The target is an ESAT-6-like protein from Paenibacillus.

Target sequence: MDMSTVSEIKNKASRVSEVKSDINSEASSCYGQVNDSSSWWQGDAAKAFRTGYKELHTDIKSLISKMTSLSSNLSSLSSKVQRADDEKRLAAEAAARAEAQKKASKIMQY

Starting minibinder sequence: GRRTAREEIDEYVERMERFAARSADDDDEEGREIVRFFVGILLFLYVLSNPRIRREEPEAAREVAERGLSVIEPYLTPERVAAFRAAIEELRS

Structure prediction before any mutation:
């Protein structure tokens, strides 16, 4: 794994969070508008429309919840990948330092 | 003044289309389907619950509502589809 992969995962988490925020904002605005319709729109069709909307609104909230979980899971994944990359880099740096010390020891014998 | 009802409809539809495009991911068909479903819900509800659009642009409202309903219809009961179609038909009167 490399830093490019971590960045891609972080970008995905950010995109999911932005989409979730947009869905929540648009759904809230529409909910207010549908509720306000009772002041000017009456009848059986209007009541069925508002009832059907309330059920669809529940589906929208479930979608928002699933997107929150996805963003959280992606953020957790990016942290795990970053940690693995850091461990690999630190091991490589330790190996390089050990080799340099070995070379320096040889020079001092002469 | 600022916007006509036609401009309001067009701007809303464009905003929803940009939202769907920005959210699209060729590697995530389930994600694309979810966003498309959400956009369908919003197009349908927005125009039918907007008194100015219904008064000034009933034919455009009907077209947008039908577009939204066609997207969400496979996920609805027959009773709910009938109720939503009845709401759309009120735009003709």
């Amino acid at each position: 794994m490399d830093m490019s992969t971590v960045s891609e995962i972080k970008n995905k988490a950010s995109r999911v969070s932005e989409v979730k925020s947009d869905i929540n904002s648009e759904a809230s605005s529409c909910y207010g508008q549908v509720n306000d319709s009772s002041s000017w729109w009456q009848g059986d069709a209007a009541k069925a429309f508002r009832t059907g909307y309330k059920e669809l609104h529940t589906d929208i909230k479930s979608l928002i919840s699933k997107m929150t979980s996805l963003s959280s899971n992606l953020s957790s994944l990016s942290s795990k990948v970053q940690r693995a990359d850091d461990e690999k880099r630190l091991a490589a740096e330790a190996a390089a330092r050990a080799e340099a010390q070995k070379k320096a020891s040889k020079i001092m014998q002469y | 003044g600022r916007r006509t009802a036609r401009e309001e409809i067009d701007e809303y539809v464009e905003r929803m289309e940009r939202f769907a495009a920005r959210s699209a991911d060729d590697d995530d068909e389930e994600g694309r389907e979810i966003v498309r479903f959400f956009v369908g819900i919003l197009l349908f509800l927005y125009v039918l619950s907007n008194p100015r659009i219904r008064r000034e642009e009933p034919e455009a409202a009907r077209e947008v509502a039908e577009r939204g309903l066609s997207v969400i219809e496979p996920y609805l009961t027959p009773e709910r589809v009938a109720a939503f179609r009845a709401a759309i038909e009120e735009l003709r009167s």

All structures and effects on binding described here come from computational prediction, not laboratory measurement.

## Design 1: Arg80→Leu

Predicted affinity following Arg80→Leu turns out lower. Binder Arg80, in helix 5, lies against target Gly52 and forms a salt bridge with target Glu55. Leucine cannot pair with that charge, and the variant has no reliable modelled placement. The starting binder remains the parent sequence, the best so far and the basis for the next comparison.

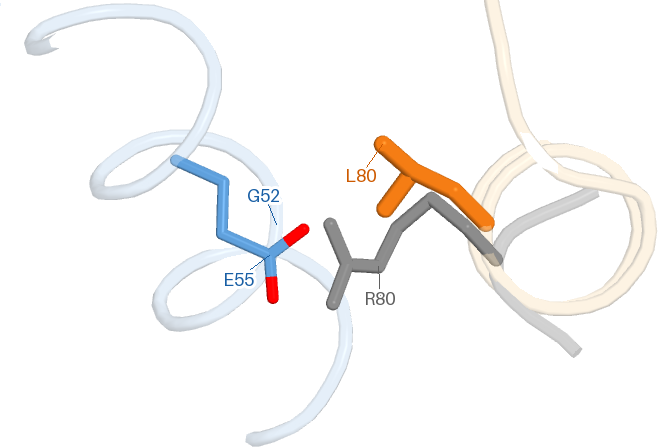
Arg80→Leu beside target Gly52 and Glu55, with the old side chain gray, the new one orange and target residues blue. Throughout, dashed lines are the polar contacts of just the one model drawn; the description keeps to bonds found in a majority of the models.

## Design 2: Tyr46→Leu + Arg54→Ile

In the Tyr46→Leu + Arg54→Ile variant, the modelled interaction is greatly weakened. In the parent sequence, Tyr46 in helix 2 contacts target Gln33, while Arg54 in helix 3 rests on target Trp40 and Trp41. The new arrangement is uncertain, and this design cannot apportion the loss between the substitutions.

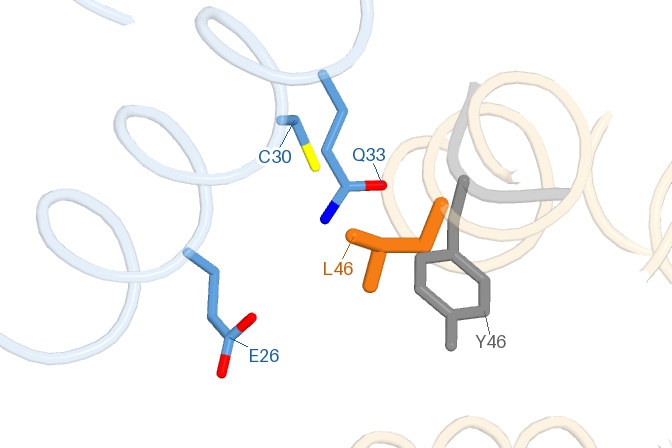
Tyr46→Leu with target Glu26, Cys30 and Gln33.

## Design 3: Arg54→Ala

One would expect the Arg54→Ala variant to bind far more weakly than the parent sequence. Arginine can lay its long, positively charged side chain across aromatic rings such as target Trp40 and Trp41. Alanine has neither the reach nor the charge, which may explain why no dependable complex emerges.

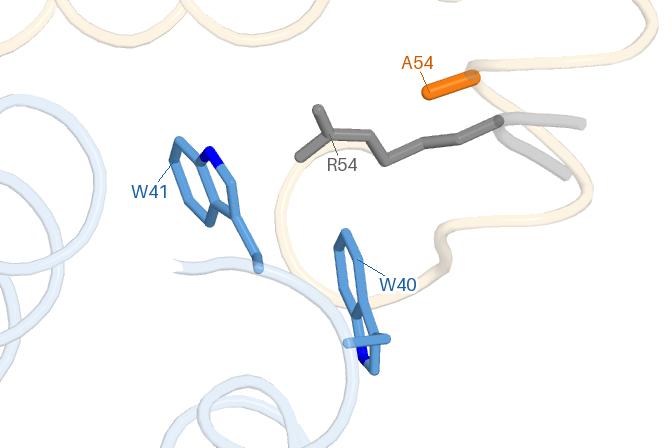
Arg54→Ala with target Trp40 and Trp41.

## Design 4: Phe84→Leu

Binding-wise, the Phe84→Leu variant is predicted to be severely impaired. Binder Phe84, in helix 5, covers target Phe49, Gly52 and Leu56. Leucine's contacts cannot be assigned with confidence, but a broad ring probably fills the space over glycine better than a smaller, branched side chain.

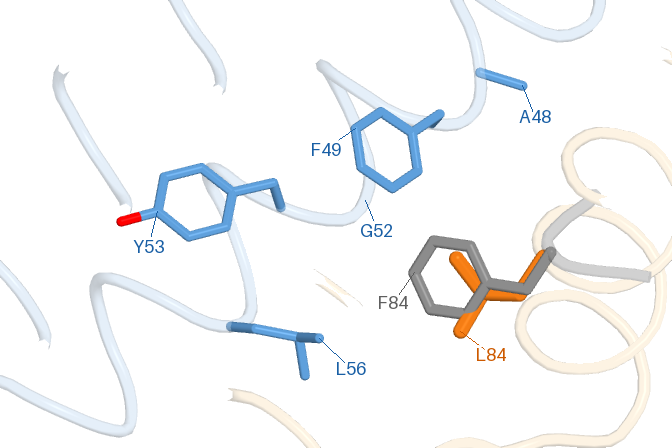
Phe84→Leu laid onto the parent's pose, near target Phe49, Gly52 and Leu56.

## Design 5: Arg54→Tyr

Computed affinity following Arg54→Tyr turns out much lower. An aromatic ring might seem a natural partner for target Trp40 and Trp41, yet the binder finds no convincing position. Bulk alone apparently cannot replace arginine's charge or flexibility.

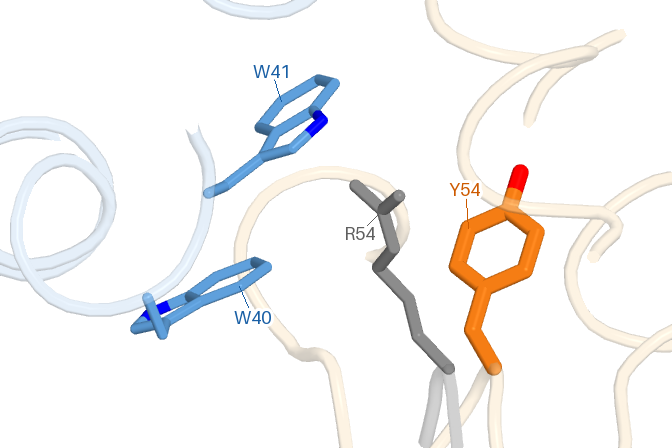
Arg54→Tyr with target Trp40 and Trp41.

## Design 6: Glu90→Lys

In the Glu90→Lys variant, the predicted interaction is sharply weakened. Binder Glu90, in helix 5, hydrogen-bonds to target Trp41 and touches target Ala45. Lysine reverses the charge and cannot accept a hydrogen bond from the tryptophan ring, a plausible cause, though the variant's geometry is unresolved.

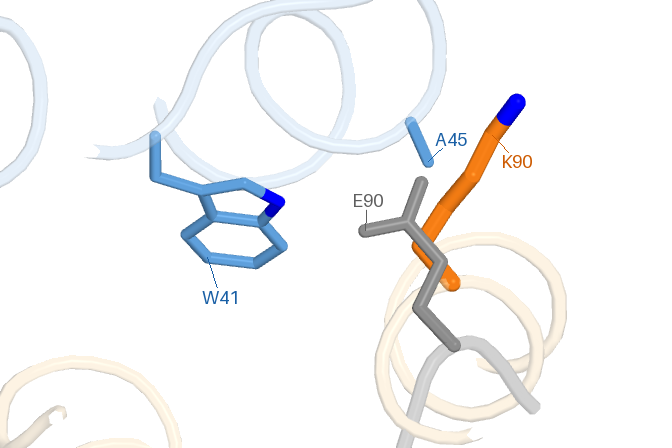
Glu90→Lys laid onto the parent's pose, near target Trp41 and Ala45.

## Design 7: Phe38→Trp + Leu42→Met

One would expect the Phe38→Trp + Leu42→Met variant to bind more weakly than the parent sequence. In binder helix 2, Trp38 keeps phenylalanine's contacts with target Ile23, Ile60 and Leu63 and adds Ala27. Met42 retains target Glu26 but loses Cys30, and binder Ile41 leaves target Ile60. The larger ring may disturb nearby packing, but neither substitution is tested alone.

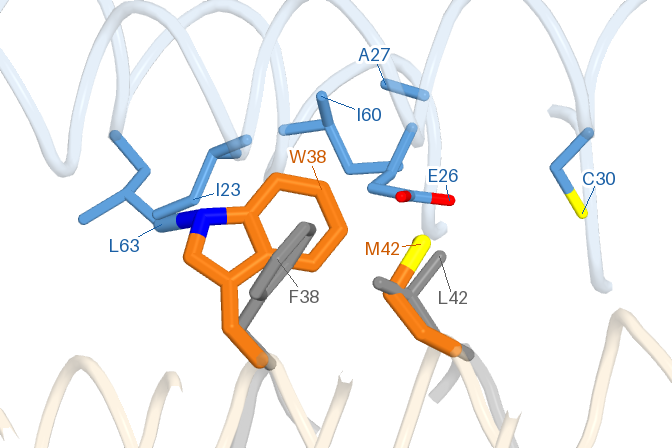
Phe38→Trp + Leu42→Met with target Ile23, Glu26, Ala27, Cys30, Ile60 and Leu63.

## Design 8: Arg54→Ala + Glu90→Ser

Modelled binding of the Arg54→Ala + Glu90→Ser variant is heavily impaired. Both substitutions shorten side chains that meet target Trp41, and no trustworthy arrangement results. Arg54→Ala is already very costly alone, so this says little about serine.

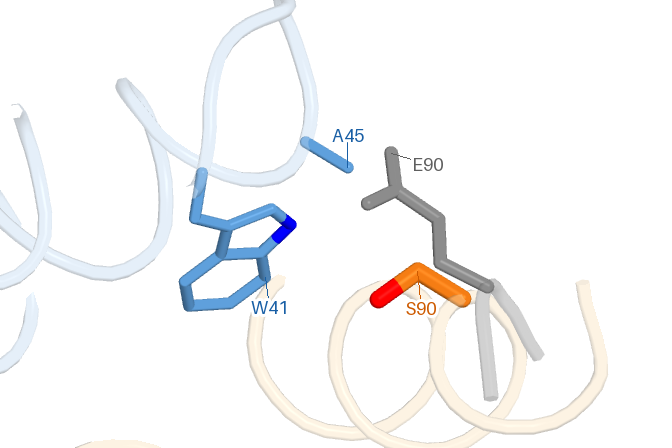
Glu90→Ser with target Trp41 and Ala45.

## Design 9: Tyr46→Ala

Predicted affinity following Tyr46→Ala turns out higher. Alanine gives up tyrosine's packing against target Gln33, keeps the backbone hydrogen bond to it, and now touches target Cys30 and Tyr53. The smaller side chain may let helix 2 settle more comfortably. Binder Tyr12 also gains a hydrogen bond to target Gln33, while binder Ser23 and Leu45 lose target Val19 and Cys30, respectively. Ala46 enters the parent sequence.

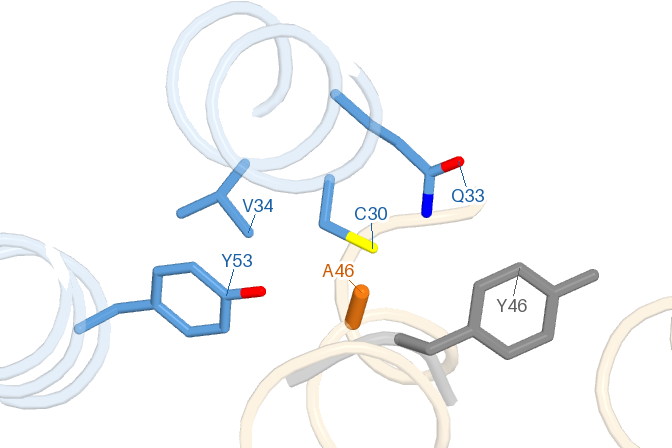
Tyr46→Ala with target Cys30, Gln33, Val34 and Tyr53.

## Design 10: Leu45→Ser

In the Leu45→Ser variant, the computed interaction is greatly strengthened. Binder Leu45, in helix 2, touches only target Tyr53 in the parent sequence, whereas serine meets both Phe49 and Tyr53. Binder Ile41 also reaches Tyr53, although the hydrogen bond from binder Tyr12 disappears. A smaller residue meeting more of the target suggests that leucine holds the helices apart. Ser45 is carried forward.

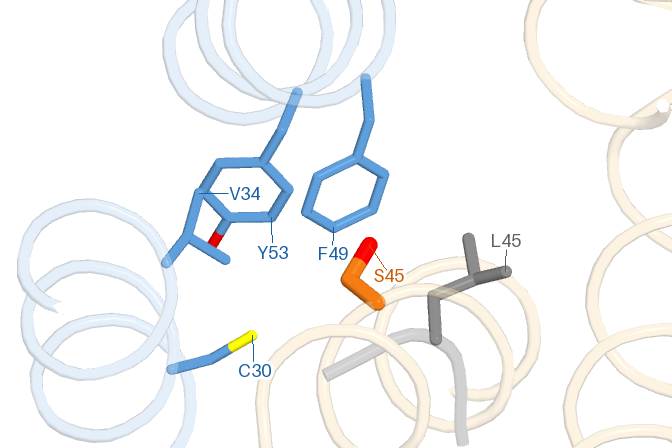
Leu45→Ser with target Cys30, Val34, Phe49 and Tyr53.

## Design 11: Arg80→His

One would expect the Arg80→His variant to bind more weakly than the updated parent sequence. Histidine hydrogen-bonds to target Glu55, but the salt bridge and the contact with target Gly52 are gone. A shorter, mostly neutral side chain seems only a partial substitute.

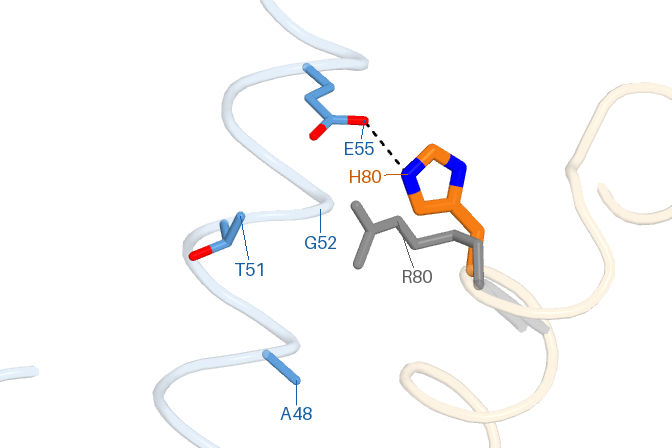
Arg80→His with target Ala48, Thr51, Gly52 and Glu55.

## Design 12: Arg80→Glu

Binding-wise, the Arg80→Glu variant is predicted to be impaired. A negative charge now sits near target Glu55, replacing attraction with likely repulsion. Leucine, histidine and glutamate all fall short here, which points to a preference for arginine's length and positive charge.

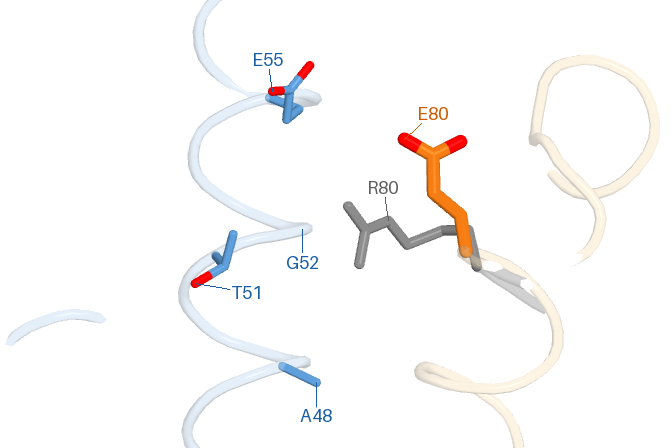
Arg80→Glu with target Ala48, Thr51, Gly52 and Glu55.

## Design 13: Leu42→Gln + Leu76→Tyr

Modelled affinity following Leu42→Gln + Leu76→Tyr turns out higher. Binder Gln42 stays against target Cys30 and trades packing on target Glu26 for a hydrogen bond to its backbone. In a binder loop, Leu76 only grazes target Leu56, whereas tyrosine spans target Glu55, Leu56 and Asp59 and hydrogen-bonds to Asp59.

Nearby packing shifts too: binder Phe37 gains target Asp59 and Leu63, while binder Ser45 and Phe84 lose target Phe49. Both new side chains combine packing with a polar bond, so either could drive the gain. Both join the parent sequence.

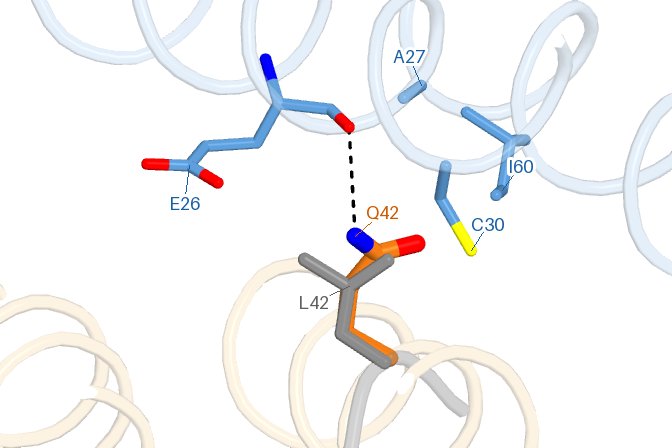
Leu42→Gln with target Glu26, Ala27, Cys30 and Ile60.

## Design 14: Gly31→Leu + Ile34→Ala

In the Gly31→Leu + Ile34→Ala variant, the predicted interaction is roughly preserved. In binder helix 2, Leu31 brushes target Lys12 and Met67, where glycine has no lasting contact. Ala34 keeps target Leu63 but loses Met67. These changes may cancel or simply matter little, and neither is kept.

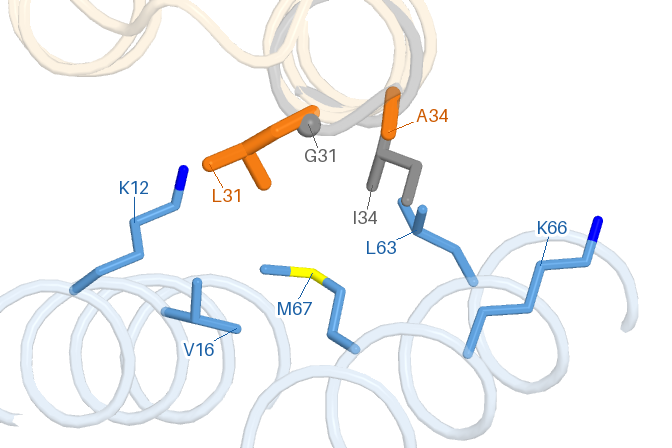
Gly31→Leu + Ile34→Ala with target Lys12, Val16, Leu63, Lys66 and Met67.

## Design 15: Phe19→Ile

One would expect the Phe19→Ile variant to bind about as tightly as the parent sequence. In binder helix 1, isoleucine retains the contact with target Asp22 but not Glu26. The ring appears dispensable beside these acidic residues, though with no gain Phe19 stays.

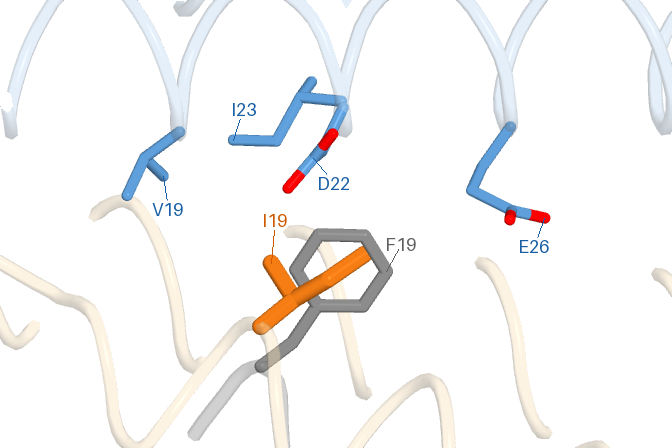
Phe19→Ile with target Val19, Asp22, Ile23 and Glu26.

## Design 16: Gly31→Leu

Computed binding of the Gly31→Leu variant is essentially unchanged. The added side chain only skims target Lys12, Val16 and Met67, probably burying too little surface to help. The parent sequence keeps glycine.

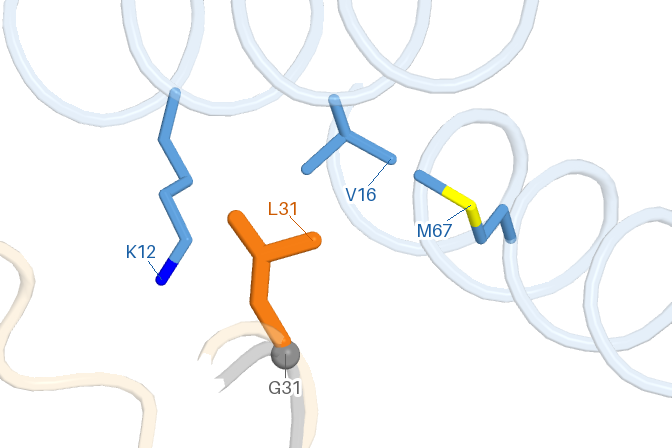
Gly31→Leu with target Lys12, Val16 and Met67.

## Design 17: Ser23→Leu + Ile34→Ala

Predicted affinity following Ser23→Leu + Ile34→Ala turns out about the same. Binder Ser23, in helix 1, has no stable partner, while leucine reaches target Val19. Ala34 again loses target Met67, and binder Phe37 leaves target Leu63. Hydrophobic gains and losses may balance, and neither substitution is retained.

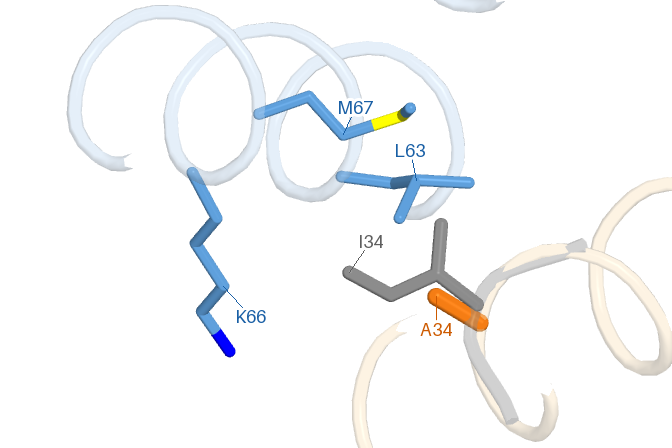
Ile34→Ala with target Leu63, Lys66 and Met67.

## Design 18: Gln42→Arg + Ser49→Phe

In the Gln42→Arg + Ser49→Phe variant, the modelled interaction is greatly weakened. Binder Arg42 swaps the bond to target Glu26's backbone for a salt bridge with that residue. At binder position 49, in helix 2, phenylalanine adds contacts with target Ser37, Trp40 and Trp41 but forfeits serine's hydrogen bond to target Gln33.

Binder Ala46 also loses its bond to Gln33, and binder Met16 and Phe38 part from target Glu26 and Ile60, respectively. The extra bulk may displace helix 2 despite the new contacts, although neither substitution can be singled out. Neither is kept.

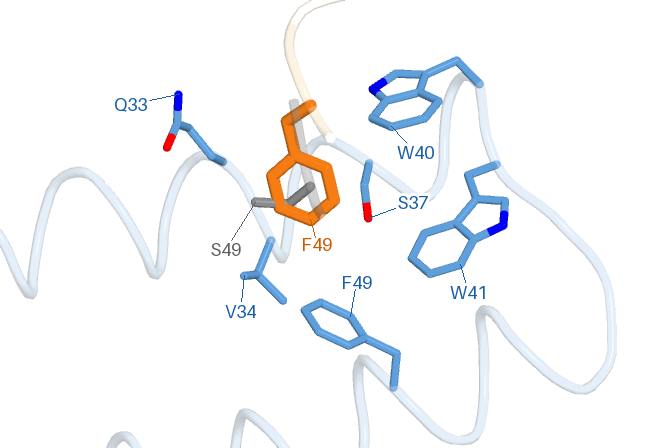
Ser49→Phe with target Gln33, Val34, Ser37, Trp40, Trp41 and Phe49.

## What the predictions favor

The best design overall is Design 13, carrying Leu42→Gln + Leu45→Ser + Tyr46→Ala + Leu76→Tyr. Its interface is confidently modelled, and it is predicted to bind far better than the starting sequence.

Final sequence: GRRTAREEIDEYVERMERFAARSADDDDEEGREIVRFFVGIQLFSAVLSNPRIRREEPEAAREVAERGLSVIEPYYTPERVAAFRAAIEELRS

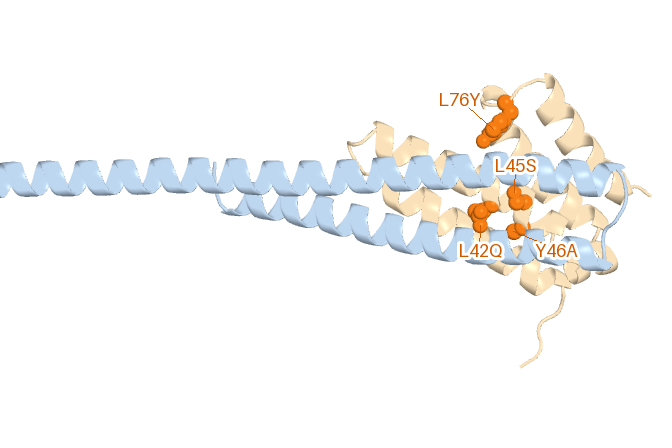
The final complex, with the target pale blue, the binder pale orange and side chains that differ from the start as orange spheres.

The predictions favor small residues at binder positions 45 and 46, near target Tyr53 and Gln33. Around them, binder Phe38, Ile41, Phe44, Leu48 and Phe84 cover the hydrophobic surface formed by target Ile23, Phe49, Leu56 and Ile60, with phenylalanine strongly preferred over leucine at 84. Binder Ser49 hydrogen-bonds to target Gln33, and binder Gln42 and Tyr76, favored as a pair, add further polar bonds.

The favored charged side chains are binder Arg54 against target Trp40 and Trp41, binder Glu90 bonded to target Trp41, and binder Arg80 paired with target Glu55. Binder positions 19, 23, 31 and 34 tolerate the substitutions tried. The predictions argue against replacing those charged residues, and against loading helix 2 with the bulkier pairs tried at 38 and 42 or at 42 and 49.